How does a small protein hold on to a helical surface that is part oil and part charge? Leucines, valines and phenylalanines favor being covered, while the glutamates and arginine beside them favor water or a polar partner. That is the problem posed by our site on the small subunit of exodeoxyribonuclease 7 from Cyanophyceae. Every structure and every outcome here is computed, and none has been measured.

Here is the target: MTDSTPSPDSLHPSDGTVPVDRLTSAGGVALPPNWNYEATVSDIEAIINRIELGELELAEVFDQFAIAVEQLRQCEAFLTRQQQQVDLLIETLLDEPELF

And here is our starting minibinder, 93 residues long: QRKELKKAMIRLIIAVGITLALELLAENPNMTPDEALDLIINNIKGFIEDQPEFLEEAKEFIEEVFEEIKKEKGPSKASWRKLIKKYRKKLSQ

Co-folded model of the target and the binder:
Amino acid sequence: MTDSTPSPDSLHPSDGTVPVDRLTSAGGVALPPNWNYEATVSDIEAIINRIELGELELAEVFDQFAIAVEQLRQCEAFLTRQQQQVDLLIETLLDEPELF
Amino acid sequence: QRKELKKAMIRLIIAVGITLALELLAENPNMTPDEALDLIINNIKGFIEDQPEFLEEAKEFIEEVFEEIKKEKGPSKASWRKLIKKYRKKLSQ
């Protein structure tokens, strides 16, 4: 679709400013674009509970540990990105005080 | 938030650390607690090395786990349940 970019201008611009994750899977890190923070925290807690029950063999404990650590890393990266997006939003809102 | 993630990481490390400690000491009765602790710390460190702020707190808890295991006169499954329960309470408060 043409989306009304009639081509005249190279000033299109905001290419770097369109935020958000389009590179989420650039190295085998966070995979799905529908990744969800709350669901991931819930999964981490389930792993911890499973290990705490003592039903897992040692090799399974290591497997679950590795999964949970990576999920924690994803959650931390998400929070960092979220904070950066909030900072950017605040600068934008300072320019347009439409809300009371 | 970061606090909740920190708590979760510490819970995870303690659960893994207790499991490793009890298994290593049970299968290697001649291994000293210091040797077991060093092995466990190095394994966990490799997993969280890119998150140094969690590493220091996790290390403190793992060392506390080993001090408790040393006091218990040897590892057992009853000790394992007791240690897990103790640290879950500690982190919940």
């Amino acid at each position: 679709m043409t989306d009304s970019t009639p081509s005249p201008d190279s000033l299109h611009p905001s290419d770097g400013t369109v935020p958000v994750d389009r590179l989420t899977s650039a190295g085998g890190v966070a995979l799905p674009p529908n990744w969800n923070y709350e669901a991931t925290v819930s999964d981490i807690e389930a792993i911890i509970n499973r290990i705490e029950l003592g039903e897992l063999e040692l090799a399974e404990v290591f497997d679950q540990f590795a999964i949970a650590v990576e999920q924690l890393r994803q959650c931390e990266a998400f929070l960092t990105r979220q904070q950066q997006q909030v900072d950017l939003l605040i600068e934008t809102l300072l320019d347009e005080p439409e809300l009371f | 938030q970061r606090k909740e993630l920190k708590k979760a990481m510490i819970r995870l490390i303690i659960a893994v650390g207790i499991t490793l400690a009890l298994e290593l000491l049970a299968e290697n009765p001649n291994m000293t607690p210091d040797e077991a602790l060093d092995l466990i710390i190095n394994n966990i460190k490799g997993f969280i090395e890119d998150q140094p702020e969690f590493l220091e707190e996790a290390k403190e808890f793992i060392e506390e786990v080993f001090e408790e295991i040393k006091k218990e006169k040897g590892p057992s499954k009853a000790s394992w349940r007791k240690l897990i329960k103790k640290y879950r309470k500690k982190l919940s408060q």

The binder lays its first helix along the site, with further contacts from its second helix, the following loop and its fourth helix. A script chooses the mutations, and each trial is compared with the best design so far, which we will call the working design.

## Trial 1: Leu5

After Leu5 to Phe, the binder is predicted to lose a great deal of affinity. In the first helix, leucine nestles against the target's Leu72, Cys75, Glu76 and Leu79. Phenylalanine keeps only Leu72 and Glu76, which suggests that a rigid ring fits poorly here. We keep leucine.

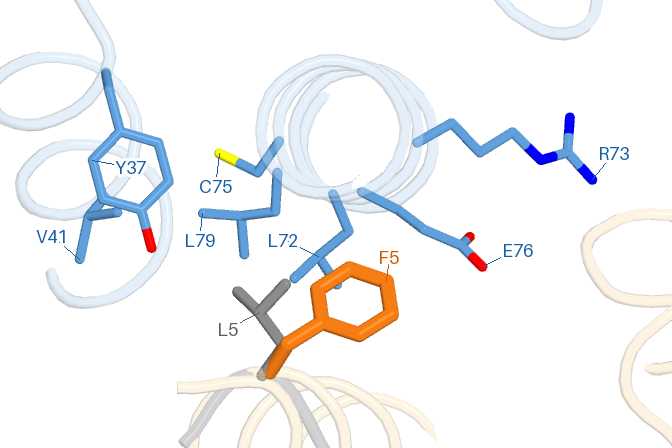
Binder Leu5 to Phe near the target's Leu72, Cys75, Glu76 and Leu79, with the old side chain gray, the new one orange and target residues blue. Dashes in these pictures mark polar contacts in a single prediction; the discussion ignores those that don't recur across predictions.

## Trial 2: Asn43 and Asp50

Asn43 to Pro with Asp50 to Thr probably impairs binding severely. The binder's Asn43 grazes the target's Phe62, and its Asp50 forms a salt bridge with the target's Arg73. The variant cannot be placed reliably, so we have no new contacts to read. Proline may disturb the second helix, and threonine lacks the charge, but we cannot divide the blame. We drop both.

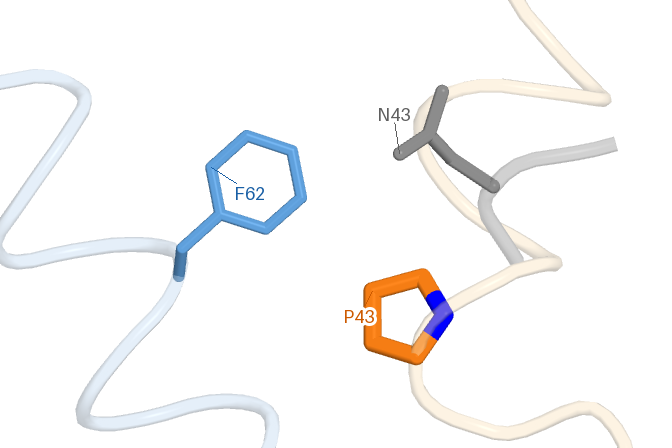
Binder Asn43 to Pro near the target's Phe62, with the variant laid onto the earlier design's pose.

## Trial 3: Arg11 and Ile84

The predicted consequence of Arg11 to Ser with Ile84 to Lys is preserved binding. That may surprise you, because arginine forms salt bridges with the target's Glu45 and Glu52 and a hydrogen bond with its Asn49, while serine only touches its Ile48. Lysine, like isoleucine, rests against Glu52, and the binder's Tyr87 gains a hydrogen bond there. Either the arginine network is dispensable or these changes compensate. Neither mutation is kept.

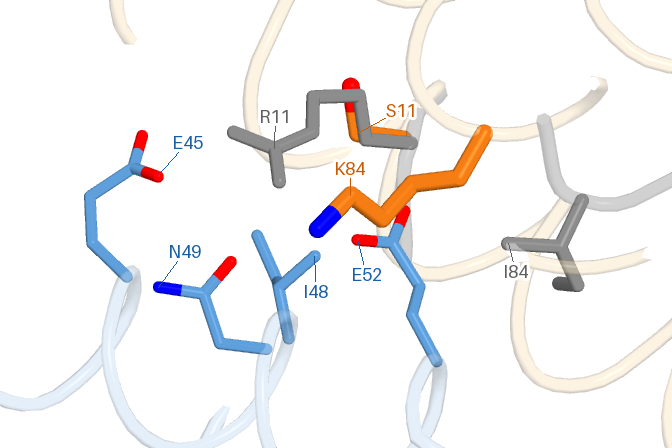
Binder Arg11 to Ser and Ile84 to Lys, with the target's Glu45, Ile48, Asn49 and Glu52.

## Trial 4: Leu20 and Gln51

In silico, Leu20 to Asp with Gln51 to Asn should lower affinity sharply. Leucine covers the target's Leu58 and Phe62, and glutamine hydrogen-bonds to its Glu76. No dependable arrangement emerges for the variant. A charge against that oily patch is a plausible cause, although the shorter amide may contribute. We discard the pair.

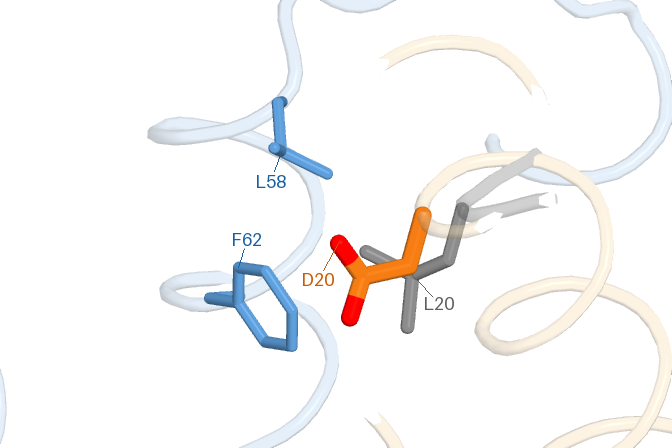
Binder Leu20 to Asp beside the target's Leu58 and Phe62.

## Trial 5: Arg11 and Ile48

After the binder's Arg11 to Lys and Ile48 to Phe, we expect a loss in affinity. Lysine only brushes the target's Glu45 and Ile48, without arginine's polar links. In the loop, phenylalanine retains contact with the target's Val69 and adds Phe65, but the binder's Asp50 loses its salt bridge. Since serine at 11 was tolerated in another pairing, the loop is a reasonable suspect, though unproven. Neither goes forward.

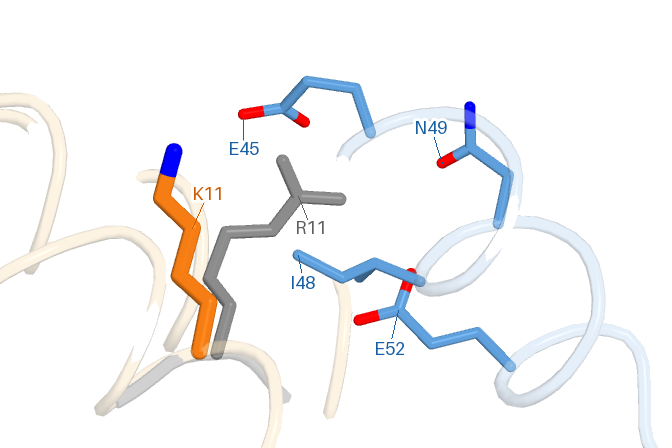
Binder Arg11 to Lys among the target's Glu45, Ile48, Asn49 and Glu52.

## Trial 6: Phe47

Phe47 to Ile probably makes no real difference to binding. From the second helix, the ring meets the target's Phe62, Phe65 and Ala66. Isoleucine keeps the phenylalanines and trades Ala66 for Val69, so hydrophobic bulk seems sufficient without aromaticity. With nothing gained, phenylalanine stays.

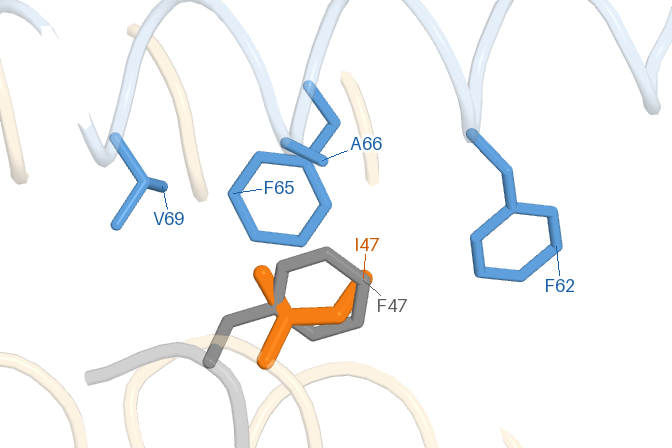
Binder Phe47 to Ile with the target's Phe62, Phe65, Ala66 and Val69.

## Trial 7: Arg11

The computed consequence of Arg11 to Glu is greatly weakened binding. Arginine's polar links vanish, glutamate scarcely reaches the target's Ile48, and the binder's Trp80 loses the target's Glu52, Leu53 and Gly54. Remember that serine also gave up those polar links. The likelier trouble is repulsion from the target's Glu45 and Glu52. We keep arginine.

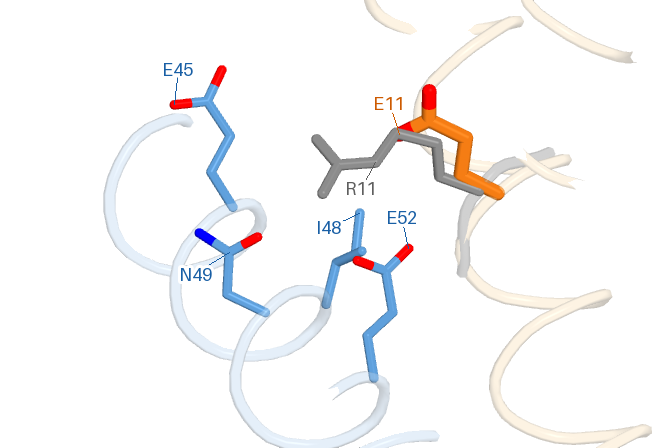
Binder Arg11 to Glu facing the target's Glu45, Ile48, Asn49 and Glu52.

## Trial 8: Asp50

In silico, Asp50 to Ser should lower affinity. Aspartate pairs with the target's Arg73, whereas serine finds no lasting partner, and the binder's nearby Phe47 slips away from the target's Phe62 and Ala66. The salt bridge may help seat this whole stretch. Aspartate stays.

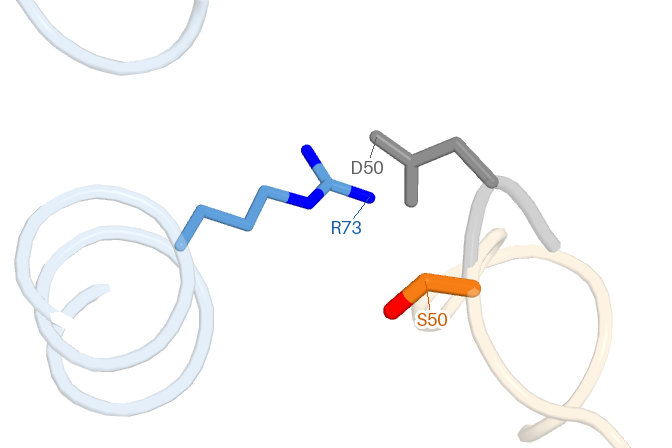
Binder Asp50 to Ser opposite the target's Arg73.

## Trial 9: Ile84

After Ile84 to Thr, predicted affinity is on a par with the working design. Both side chains lean from the fourth helix onto the target's Glu52, as lysine did earlier. This contact apparently asks for little chemical specificity. We retain isoleucine.

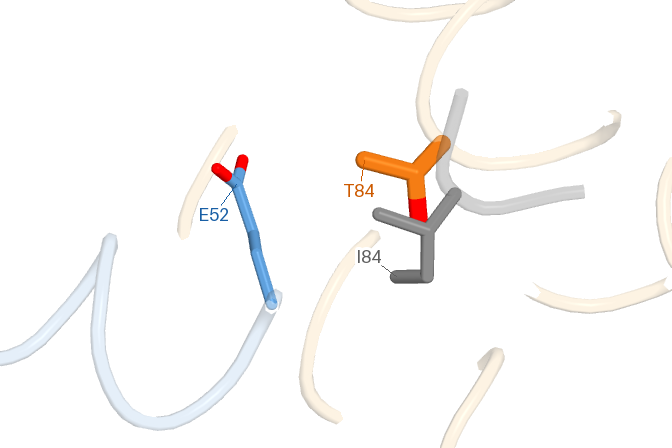
Binder Ile84 to Thr beside the target's Glu52.

## Trial 10: Ala15

Ala15 to His probably does great harm to binding. Alanine's methyl group sits against the target's Ile51, and with histidine the modelled binder has no convincing placement. The natural inference is that the first helix lies too close to admit a ring. Alanine stays.

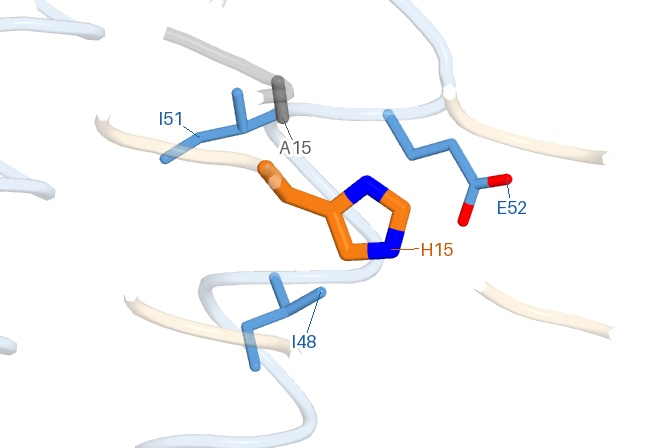
Binder Ala15 to His near the target's Ile48, Ile51 and Glu52.

## Trial 11: Leu12

The expected consequence of Leu12 to Val is weakened binding. Leucine reaches from the first helix to the target's Ile48, Phe65 and Ala68. Valine is still hydrophobic, but it falls short of Ala68 and presumably leaves a gap. We keep leucine.

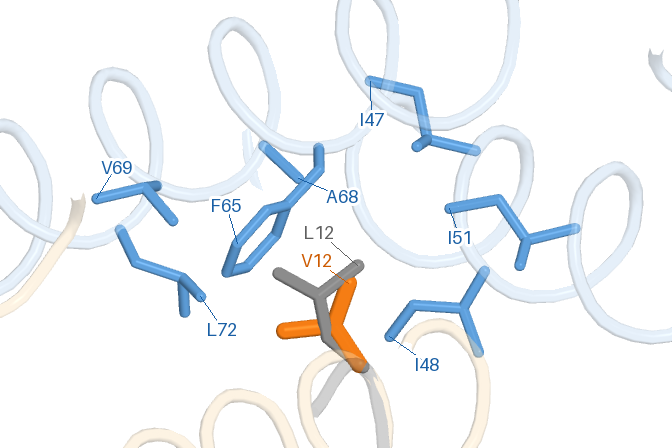
Binder Leu12 to Val among the target's Ile48, Phe65, Ala68 and their neighbors.

## Trial 12: Thr19

In silico, Thr19 to Asn should raise affinity. Threonine lies against the target's Val61. Asparagine holds that contact and adds a hydrogen bond to the backbone of the target's Ile51. Its amide seems to satisfy a polar group at the edge of the hydrophobic patch. Asn19 enters the working design.

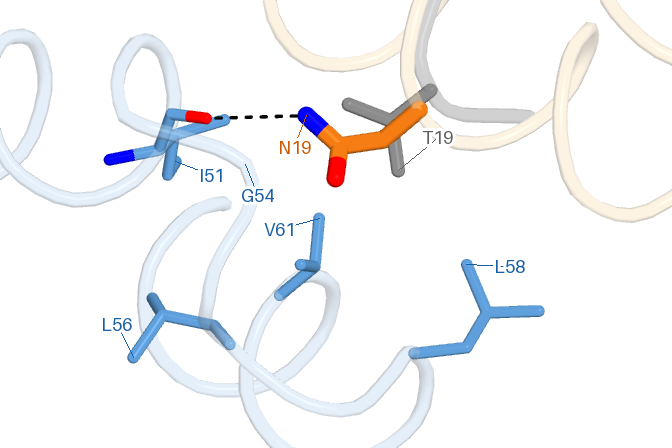
Binder Thr19 to Asn with the target's Ile51, Gly54, Leu56, Leu58 and Val61.

## Trial 13: Arg2 and Leu20

After Arg2 to Leu and Leu20 to Ile, the binder is predicted to gain affinity. In the current model, arginine forms a salt bridge with the target's Glu76, touches its Leu79 and hydrogen-bonds to its Thr80. Leucine simply lies against Glu76 and Leu79, and the binder's Gln51 regains its hydrogen bond to Glu76. At the far end of the helix, isoleucine keeps the target's Phe62 but lets go of Leu58. The contacts give no clear explanation, and neither mutation can take the credit alone. Both go forward.

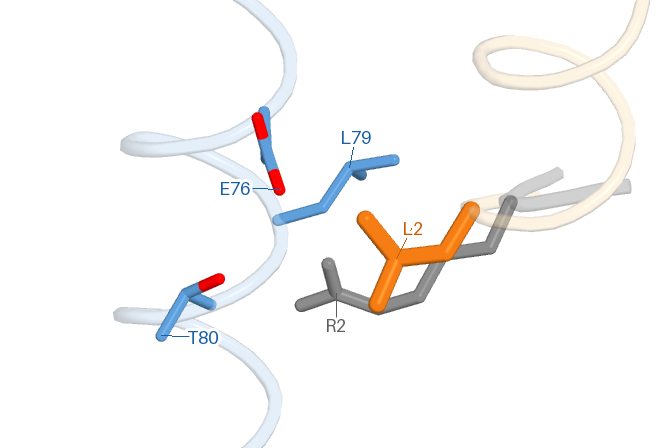
Binder Arg2 to Leu near the target's Glu76, Leu79 and Thr80.

## Trial 14: Phe47 and Glu56

Phe47 to Glu with Glu56 to Lys probably impairs binding badly. Glutamate at 47 keeps a backbone hydrogen bond to the target's Arg73, but it loses Phe62 and Ala66 and brings a charge against Phe65 and Val69. Position 56, in the third helix, has no persistent target contact either way. Burying the carboxylate looks like the main cost. We drop both.

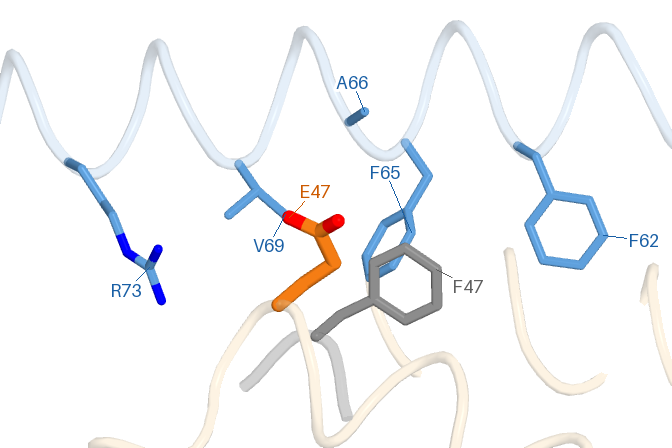
Binder Phe47 to Glu with the target's Phe62, Phe65, Ala66, Val69 and Arg73.

## Trial 15: Phe47 and Pro75

The predicted consequence of Phe47 to Glu with Pro75 to Tyr is weakened binding. Glutamate retains only the target's Phe65, and the backbone bond to Arg73 goes too. Neither residue at loop position 75 engages the target steadily. Glu47 has now fared poorly with different partners, while isoleucine was tolerated, which points to a need for hydrophobicity. Neither mutation is kept.

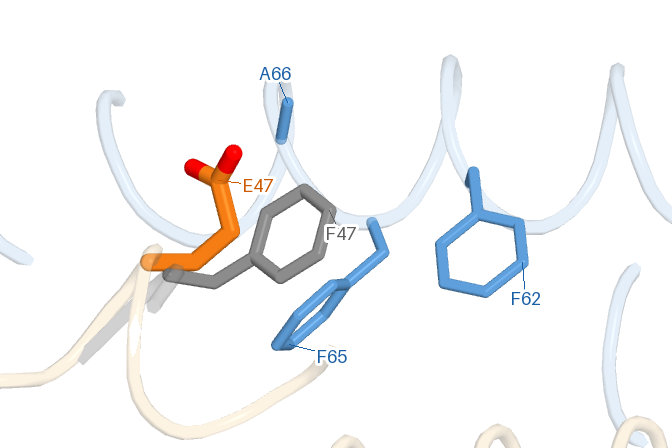
Binder Phe47 to Glu near the target's Phe62, Phe65 and Ala66.

## Trial 16: Gln51 and Glu63

In silico, Gln51 to Tyr with Glu63 to Lys should raise affinity. Tyrosine preserves glutamine's hydrogen bond to the target's Glu76 and also lies against Arg73 and Glu76, while the binder's Ile48 picks up the target's Phe65. A ring with a polar tip plausibly suits these long charged side chains. Position 63, in the third helix, makes no steady contact before or after, but we cannot exclude a contribution from its charge. Both join the working design.

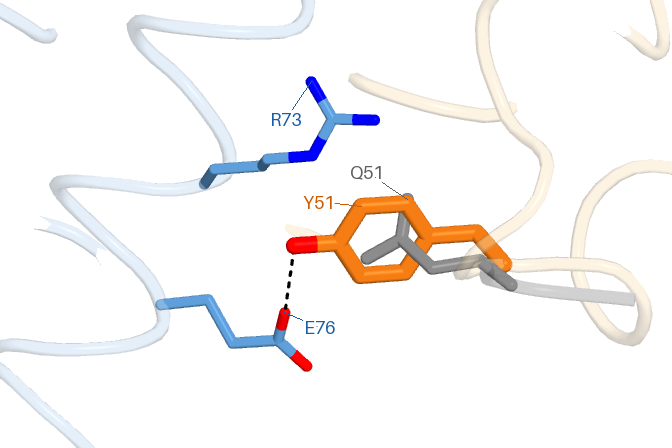
Binder Gln51 to Tyr beside the target's Arg73 and Glu76.

## Trial 17: Lys3

After Lys3 to Ala, we expect about the same affinity as the working design. Although this position is in the first helix, neither side chain holds a contact with the target, which probably explains the indifference. Lysine stays.

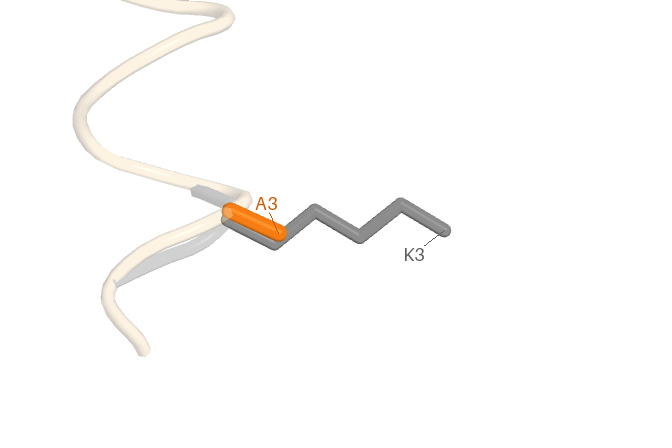
Binder Lys3 to Ala, with no target residue close enough to be drawn.

## Trial 18: Asn19 and Glu23

Asn19 to Thr with Glu23 to Asp probably leaves binding about where it is. Threonine keeps the target's Val61 but gives up the bond to its Ile51 backbone, and aspartate touches its Leu58 just as glutamate does. This tempers our reading of Asn19: its hydrogen bond may matter less in this setting, or Asp23 may offset the loss. We adopt neither mutation.

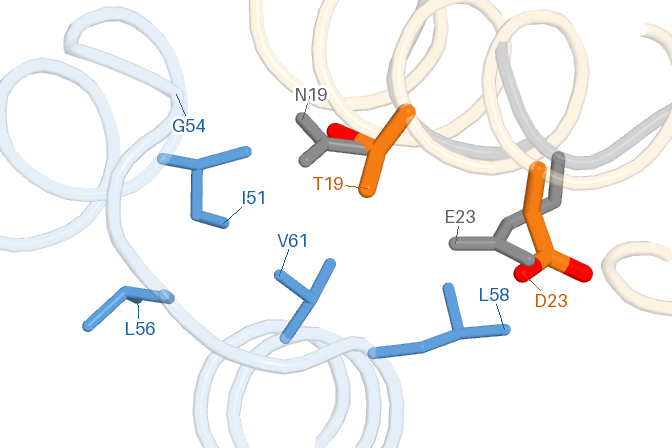
Binder Asn19 to Thr and Glu23 to Asp, with the target's Ile51, Leu58, Val61 and their neighbors.

## Trial 19: Met9

The computed consequence of Met9 to Asn is much weaker binding. Methionine stretches from the first helix across the target's Val69 and Leu72. Asparagine reaches only Leu72, and the binder's Leu2 and Phe47 also lose some contact. A short polar amide appears to be a poor cover for this greasy surface. We keep methionine.

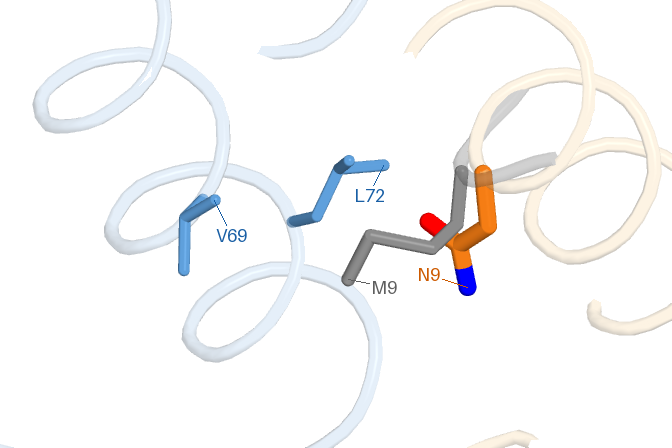
Binder Met9 to Asn beside the target's Val69 and Leu72.

## What this target asks for

The best design overall is the one from trial 16, carrying Arg2 to Leu, Thr19 to Asn, Leu20 to Ile, Gln51 to Tyr and Glu63 to Lys. It is predicted to bind far better than the start, and its interface is modelled with confidence.

Here is its sequence: QLKELKKAMIRLIIAVGINIALELLAENPNMTPDEALDLIINNIKGFIEDYPEFLEEAKEFIKEVFEEIKKEKGPSKASWRKLIKKYRKKLSQ

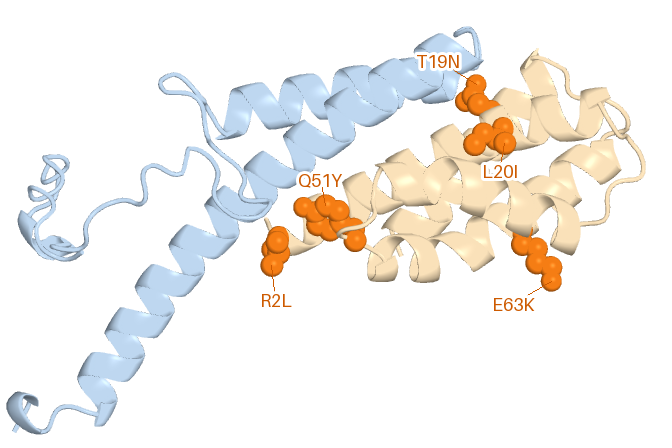
The whole final complex, with the target pale blue, the binder pale orange and the side chains that differ from the start as orange spheres.

So what do the predictions favor? First, a closely fitted hydrophobic center. In the binder, that means leucine at 5 against the target's Leu72 to Leu79 stretch, methionine at 9 over its Val69, leucine at 12 reaching its Ala68, and a small residue at 15 against its Ile51. Binder positions 20 and 47 suit hydrophobic side chains facing the target's Phe62, with phenylalanine or isoleucine serving at 47.

Second, they favor a matched polar rim. The binder's Asp50 pairs with the target's Arg73, and its Asn19 reaches the target's backbone, with a benefit that may depend on context. The binder's Tyr51 and Leu2 look useful near the target's Glu76, though each arrives with a second mutation. Arginine suits binder position 11 without being clearly essential, and positions 3 and 84 appear tolerant.

Finally, the predictions argue against rings at binder positions 5 and 15, shorter side chains at 9 and 12, and loss of the charge at 50. They also disfavor a carboxylate at 11, where it faces the target's glutamates, and at 47 or probably 20, where it meets the hydrophobic patch.